A phenylalanine on a β-strand, close to an arginine and a run of helix, marks this site on a DUF4019 domain-containing protein from Acidobacteriota. The binder is an antibody Fv, numbered sequentially along each chain. Structures and binding changes alike come from prediction, not laboratory measurement.

Target: MPAGAQTVLDASIEDIDAGRYEKLYQEAADEWRQSATLEQSETTLRTLHEKLGSVRVRDFETAREEQTSTAPIPGHSLIVIYQTSFERGRGMETFTLVEHGGRWYLARYFVSSTALK

Starting antibody: VH: DVQLQESGPSLVKPSQTLSLTCSVTGDSFFGVFWSWIRKFPGNRLEYMGYVYDDWLTLYNPSLKSRISITRDTSKNQYYLDLNSVTTEDTATYYCANLPRGYWGQGTLVTVSA VL: DIVLTQSPATLSVTPGNSVSLSCRASQSVGTSLHWYQQKSHESPRLLIKAASTRMSGIPSRFSGSGSGTDFTLSINSVETEDFGMYFCQQSKSSPVTFGGGTKLEIK

Computed backbone of the complex, before any changes:
């Protein structure tokens, strides 16, 4: 994994785990801010925490680089997947990072879990 | 490019449930916020609410007891159900993704006896 | 709910002249204020996002300004295709709200 992408991933994880949702949003890629408002993002992240609880362990599953010309995240991206145990359930966390102008940004964070339904 | 299309009845009787479908075509982005907005006679716009993925909803408090927005992940569609309608619910209904500026064409629903 | 008050309700203008449309919020929305155009029988069209960011494909004669509670949409040298309704929308606080609109019509 590119060192710049690893740095952004680690910072993003820290912000999520500490509940620093506005910081996460403001530092995210334009693609994230184009798809959601701050309020929508904070509501989603807060509700994830309410339903699932704190992370107990993140088990890295895979990282995959992509180069694509299509929306919603065209260009050079990195998809990182964890199998994550939360206090109240298990889920899969997907981080999508994008490279713009030689710098990396978090473009998407998505959690899949039966505990959310 | 993303396209949205509303479908459903154009006439609903008072006390019934108004049910609409939004069909989404083109590139989709999982975890997107999909909304319903309505425009009353006289050009007043009202935000009704959204669904994110298939589990998180947020509704306008003025509609909370009557509204349901749901998504079928297998069909790239999401739905509006508005219970116990009155003539005051007569409006043009739009499905939309507000942050991206995507709107359907709108469908006029008239509530009349 | 945050109330958005648009003025004037109707604005009559001769093509070629410039106009300004006002949107005032009942409490601060920062820059989370957006502008739409809606012509008869069409869907709203997002013109300006986040107070001042013009959307792709929107003519440069449209511009937005303001923050907090007072916002302005400016149209330089109005063209005949610009006539219609204009709405502001805030996304700072739930629920999302819209202004009552300004009708731009030919003088």
């Amino acid at each position: 994994m590119p060192a710049g992408a690893q740095t952004v991933l680690d910072a993003s994880i820290e912000d999520i785990d500490a509940g620093r949702y506005e910081k996460l949003y403001q530092e995210a890629a334009d693609e994230w801010r184009q798809s959601a408002t701050l309020e929508q993002s904070e509501t989603t992240l807060r509700t994830l925490h309410e339903k699932l609880g704190s992370v107990r362990v993140r088990d890295f599953e895979t990282a995959r680089e992509e180069q694509t010309s299509t929306a919603p995240i065209p260009g050079h991206s990195l998809i990182v997947i964890y199998q994550t145990s939360f206090e109240r359930g298990r889920g899969m966390e997907t981080f999508t990072l994008v490279e713009h102008g030689g710098r990396w940004y978090l473009a998407r964070y998505f959690v899949s879990s039966t505990a959310l339904k | 490019d993303v396209q949205l299309q509303e479908s459903g009845p154009s006439l609903v009787k008072p006390s019934q449930t108004l049910s609409l479908t939004c069909s989404v075509t083109g590139d989709s982005f999982f975890g997107v916020f999909w909304s319903w907005i309505r425009k009353f006679p006289g050009n007043r716009l009202e935000y009704m609410g959204y669904v994110y993925d298939d589990w998180l909803t947020l509704y306008n408090p003025s509609l909370k007891s009557r509204i349901s927005i749901t998504r079928d992940t297998s069909k790239n569609q999401y739905y509006l159900d508005l219970n116990s309608v009155t003539t005051e619910d007569t409006a043009t209904y739009y499905c939309a993704n507000l942050p991206r500026g995507y709107w359907g064409q709108g469908t006029l629903v008239t509530v009349s006896a | 709910d945050i109330v958005l008050t648009q003025s004037p309700a109707t604005l009559s203008v001769t093509p070629g002249n410039s106009v300004s449309l006002s949107c005032r919020a009942s409490q601060s929305v920062g820059t989370s204020l957006h502008w739409y155009q809606q012509k008869s029988h069409e869907s709203p069209r997002l013109l300006i996002k986040a107070a001042s960011t013009r959307m792709s494909g929107i003519p440069s004669r449209f511009s937005g300004s303001g923050s907090g509670t007072d916002f302005t949409l400016s149209i330089n040298s109005v063209e005949t295709e610009d006539f219609g309704m204009y709405f502001c929308q805030q996304s700072k606080s739930s629920p999302v709200t819209f202004g009552g609109g300004t009708k731009l019509e030919i003088k």

## Heavy 30 and 56

Heavy F30 rests against target R108 and makes a backbone hydrogen bond to it, while heavy L56 lies on target T44 and T47. What do F30->L and L56->G do together?

The modelled interaction gets much weaker, with no reliable pose. Losing both a ring and a leucine side chain plausibly removes too much nonpolar surface.

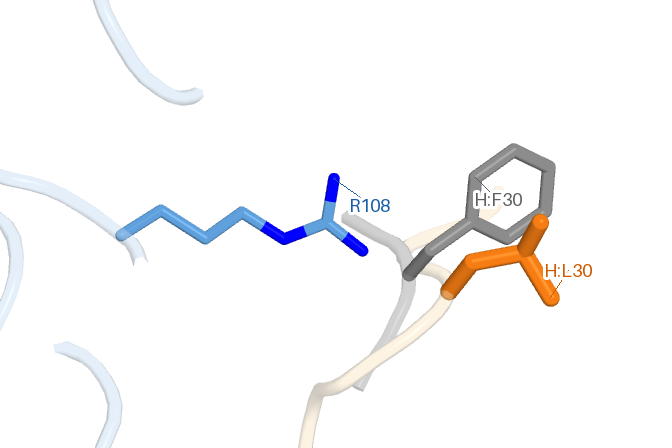
Heavy F30->L beside target R108, with the old side chain gray, the new one orange and the target blue. The close-ups each come from a single predicted structure, whose polar contacts are dashed; only those that persist from model to model count as bonds in the text.

## Heavy 29

In CDR-H1, heavy F29 touches target P72 and R108. How does F29->I fare?

Predicted binding is about the same. I29 finds no steady partner and some other contacts lapse, but new ones around target R33, Q34 and T37 may compensate. The parent sequence stays.

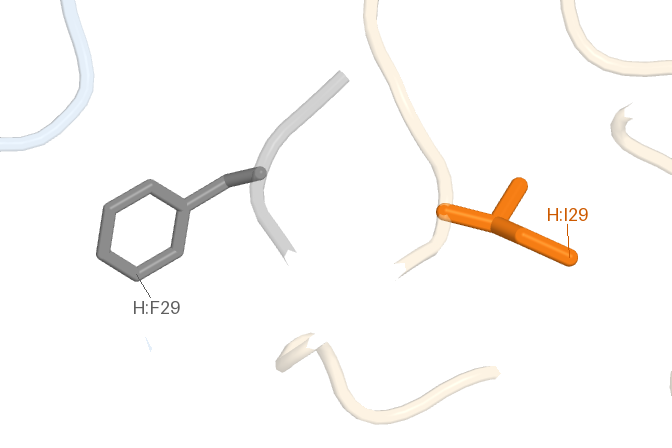
Heavy F29->I, with the old binder laid onto the new pose.

## Heavy 100

Heavy R100, in CDR-H3, leans on target S35. What follows from R100->H?

This mutation greatly weakens the modelled interaction and leaves the pose uncertain. Histidine, shorter and mostly neutral, may lack the reach for this polar edge.

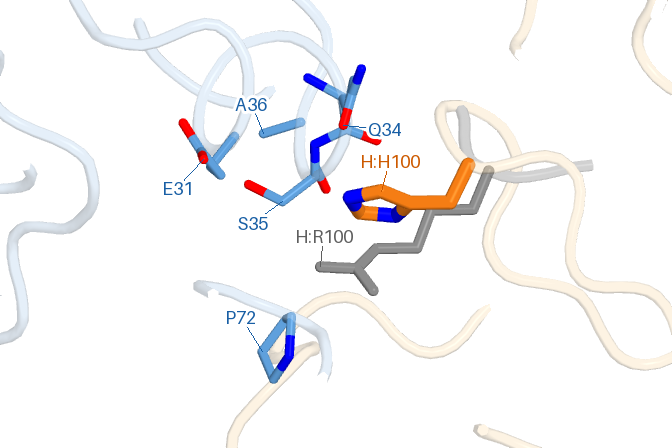
Heavy R100->H near target Q34, S35 and A36.

## Heavy 58

Heavy L58, in CDR-H2, only grazes target T43. What does L58->V change?

The modelled interaction becomes much stronger, making this candidate the parent sequence. Valine also just grazes T43, so the contacts do not explain the gain.

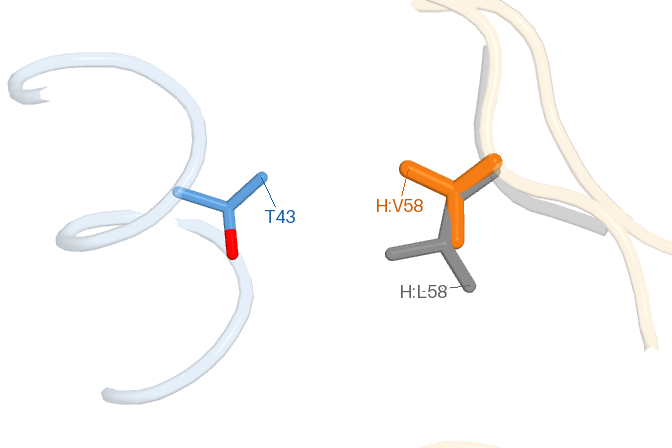
Heavy L58->V beside target T43.

## Heavy 50 and 58

Heavy Y50 lies against target Q40, and heavy V58 skims target T43. What happens with Y50->K and V58->S?

A far weaker interaction is predicted, with no dependable pose. Both mutations replace nonpolar bulk with polar groups, which may be costly to bury, but their effects cannot be separated.

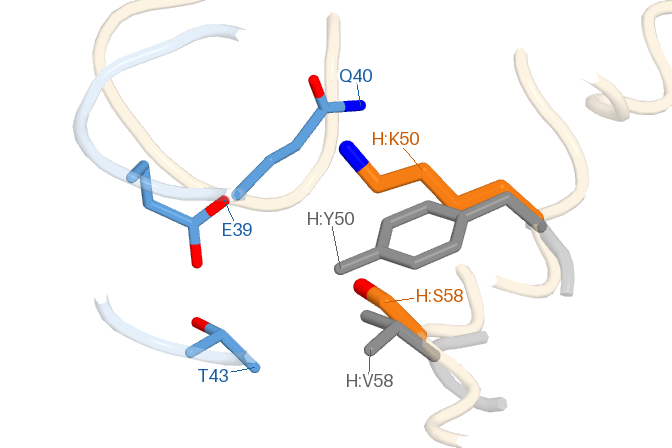
Heavy Y50->K and V58->S laid onto the earlier pose, near target E39, Q40 and T43.

## A tyrosine at heavy 100

In this parent sequence, heavy R100 both touches and hydrogen-bonds to target S35. Where does R100->Y lead?

The modelled interaction weakens. Tyrosine keeps the contact but loses the hydrogen bond, and a new salt bridge from light K92 to target E22 apparently cannot make up for it.

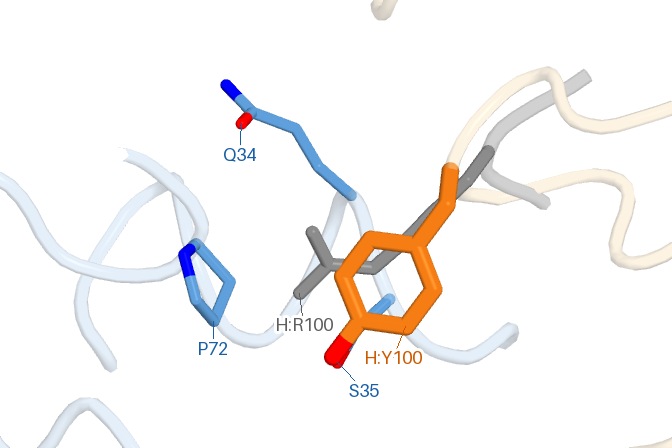
Heavy R100->Y near target Q34, S35 and P72.

## Heavy 53 and 56

Heavy D53 meets target F110, and heavy L56 spans target T44 and T47. How do D53->Y and L56->V compare?

They make the modelled interaction much weaker. Y53 keeps F110 and hydrogen-bonds to target R108, but V56 reaches only T47, and heavy R100 stops resting on target S35. Those losses may outweigh the added bond.

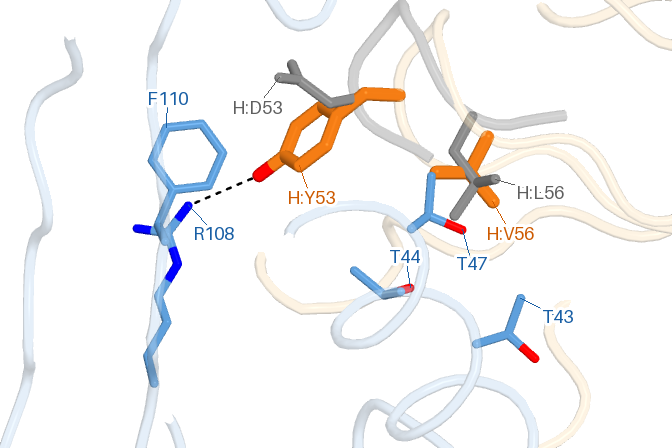
Heavy D53->Y and L56->V with target T44, T47, R108 and F110.

## A lysine at heavy 100

What does R100->K do in place of the heavy arginine that hydrogen-bonds to target S35?

Predicted binding gets weaker. Lysine touches target Q34 and S35 without the hydrogen bond. Taken with histidine and tyrosine, this suggests that arginine's long reach and guanidinium group matter beyond charge alone.

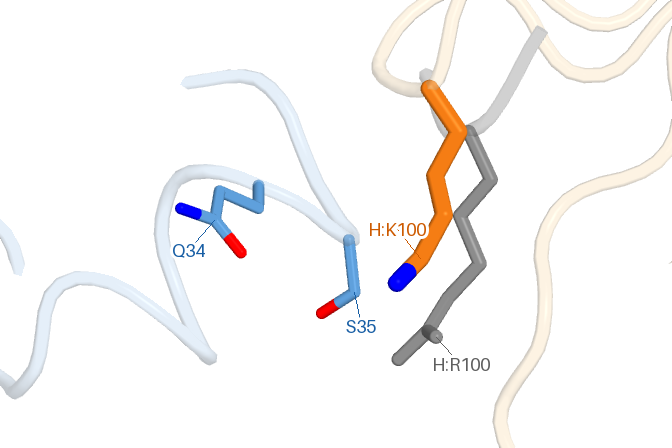
Heavy R100->K beside target Q34 and S35.

## Heavy 33 and 55

Heavy F33 covers target A36 and Q40, while heavy W55 nestles among target T47, L48, K51 and L116. What comes of F33->T with W55->L?

The modelled interaction weakens sharply, and no trustworthy pose emerges. Smaller side chains probably leave these surfaces uncovered, though either mutation could be responsible.

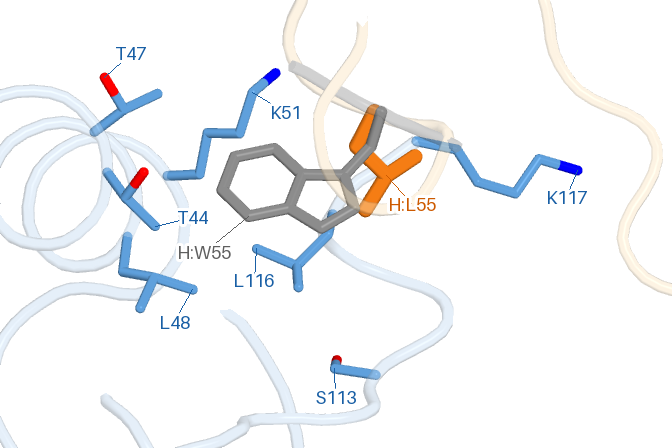
Heavy W55->L laid onto the earlier pose, near target T47, L48, K51 and L116.

## Heavy 50 and 55

Heavy Y50 contacts target Q40, and heavy W55 sits between the target helix and L116. What about Y50->F with W55->V?

Here the modelled interaction is far weaker, and the pose shifts. F50 retains Q40, while V55 touches target F110 and L116 but leaves the helix. Valine seems too small to bridge that gap, although the missing tyrosine hydroxyl may also count.

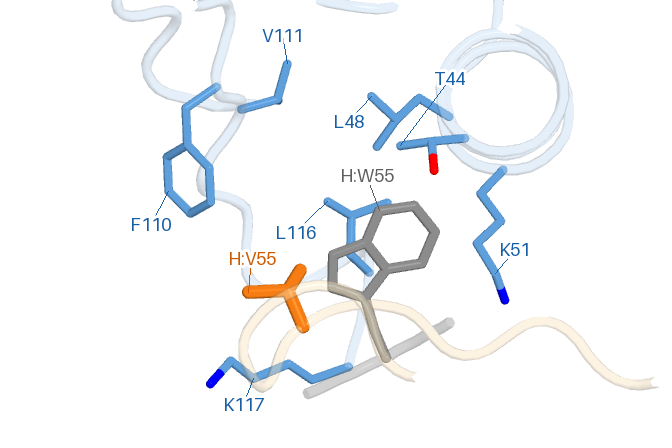
Heavy W55->V near target L48, K51, F110 and L116.

## Heavy 30

Heavy F30 lies along target R108 and bonds to it through the backbone. What does F30->L do alone?

It weakens the modelled interaction. The backbone bond survives, but leucine trades R108 for target F110. A flat ring probably suits arginine better, which may explain part of the first candidate's loss.

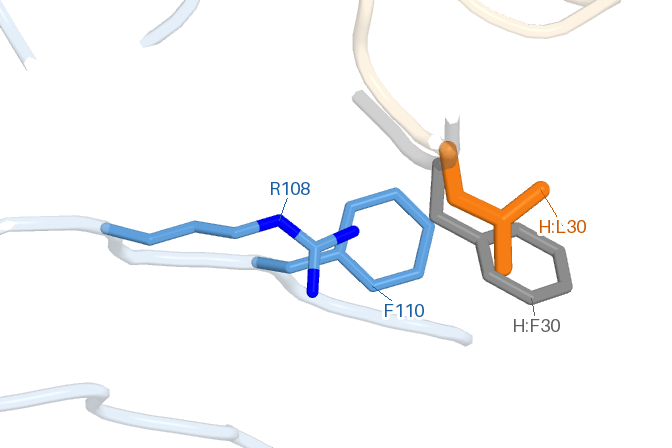
Heavy F30->L with target R108 and F110.

## Another pairing at heavy 53 and 56

With heavy D53 against target F110 and heavy L56 against target T44 and T47, how do D53->K and L56->I perform?

Much weaker binding is predicted. I56 keeps both threonines, but K53 scarcely reaches F110, and heavy R100 loses target S35. Positive charge near target R108 may be unwelcome, though this pair cannot establish that.

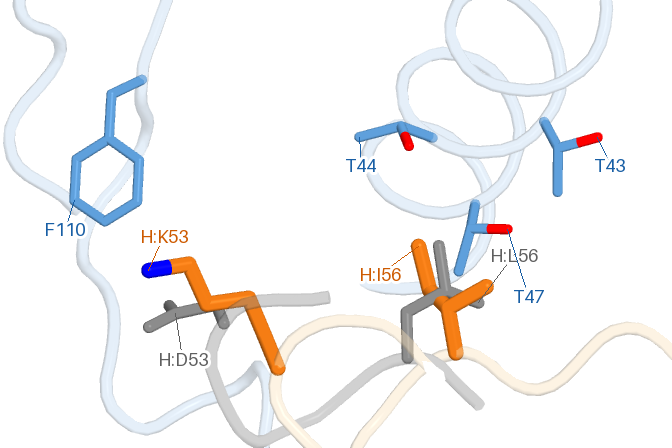
Heavy D53->K and L56->I with target T44, T47 and F110.

## Heavy 31 and 53

Heavy G31 brushes target R108 and F110, and heavy D53 rests on F110. What results from G31->F and D53->E?

The modelled interaction gets weaker. F31 has no lasting target contact, E53 keeps F110, and heavy R100 shifts its packing from target S35 to Q34. The added bulk may nudge the loops, but the cause is unclear.

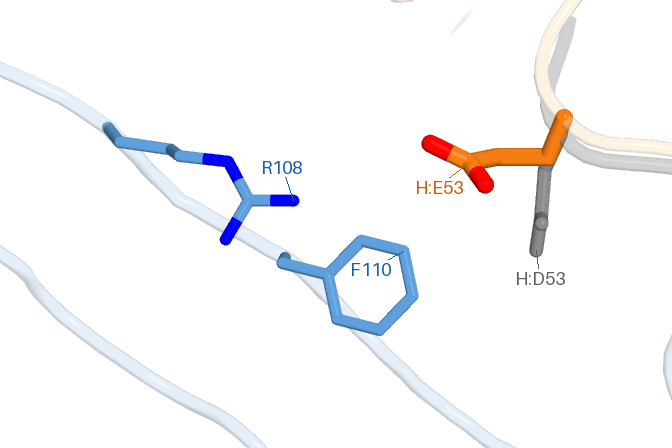
Heavy D53->E beside target R108 and F110.

## Heavy 31 and light 94

Heavy G31 skims target R108 and F110, while light S94, in CDR-L3, grazes target E39. What do heavy G31->L and light S94->N bring?

The modelled interaction gets stronger, and both mutations enter the parent sequence. L31 has no steady partner and N94 still only grazes E39. Heavy D27 gains target A71 and heavy R100 gains target Q34, suggesting an indirect effect that cannot be assigned to either mutation.

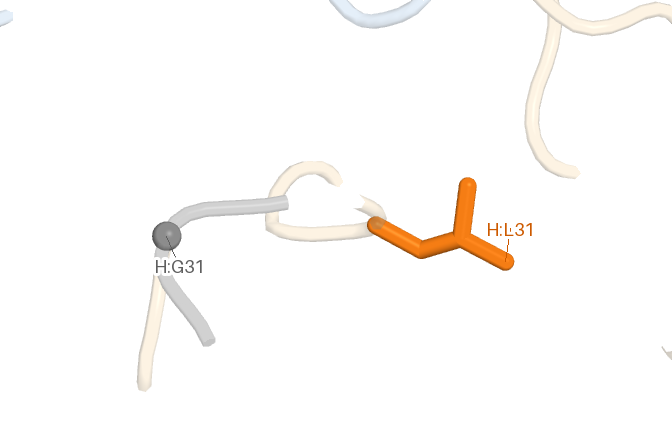
Heavy G31->L, with the old binder laid onto the new pose.

## Heavy 27 and 52

Heavy D27 touches target A71 and P72, and heavy Y52 lies on target T44. How do D27->Y and Y52->T turn out?

The result is a much weaker modelled interaction. Y27 keeps its partners and hydrogen-bonds to the P72 backbone, but T52 hardly reaches T44. Heavy D54 loses its salt bridge to target K117, and heavy W55 loses target T47 and L48, hinting that Y52 braces CDR-H2.

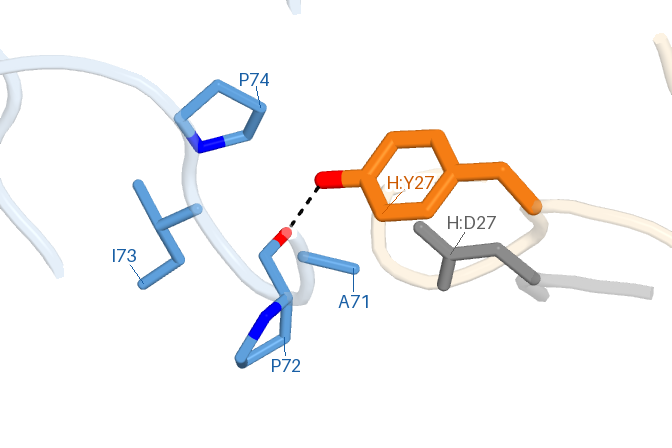
Heavy D27->Y near target A71, P72, I73 and P74.

## What the target favors

The best design carries heavy G31->L, heavy L58->V and light S94->N. Its modelled interaction is much stronger than the starting antibody's, with a confidently predicted interface.

Final antibody: VH: DVQLQESGPSLVKPSQTLSLTCSVTGDSFFLVFWSWIRKFPGNRLEYMGYVYDDWLTVYNPSLKSRISITRDTSKNQYYLDLNSVTTEDTATYYCANLPRGYWGQGTLVTVSA VL: DIVLTQSPATLSVTPGNSVSLSCRASQSVGTSLHWYQQKSHESPRLLIKAASTRMSGIPSRFSGSGSGTDFTLSINSVETEDFGMYFCQQSKSNPVTFGGGTKLEIK

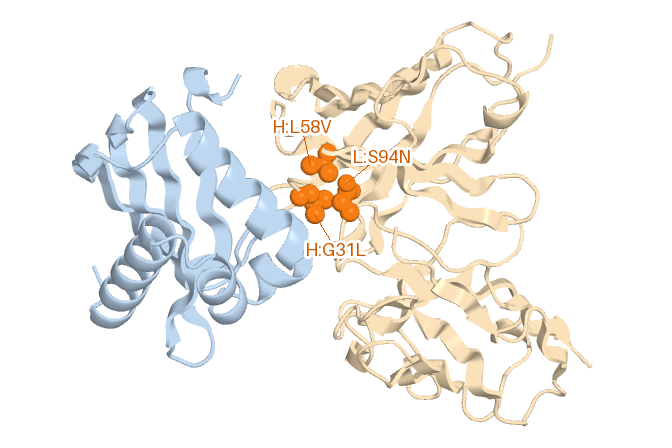
The final complex, target pale blue and binder pale orange, with changed side chains as orange spheres.

The predictions favor an interface carried mainly by the heavy chain. Single mutations support phenylalanine at heavy 30 against target R108, arginine at heavy 100 bonding to target S35, and valine over leucine at heavy 58. Heavy 29 tolerates isoleucine in the starting antibody.

Paired mutations, less decisively, favor aromatic heavy F33, Y50 and Y52 along target A36, Q40 and T44, with heavy W55 bridging the target helix and L116. They also favor keeping heavy L56 on the target threonines and heavy D53 by target F110. Heavy D54 supplies a salt bridge to target K117, though it is never varied.

The models disfavor shrinking the aromatic core or replacing heavy R100, even for an extra polar bond elsewhere. The predicted gains come from the rim, at positions that hardly touch the target.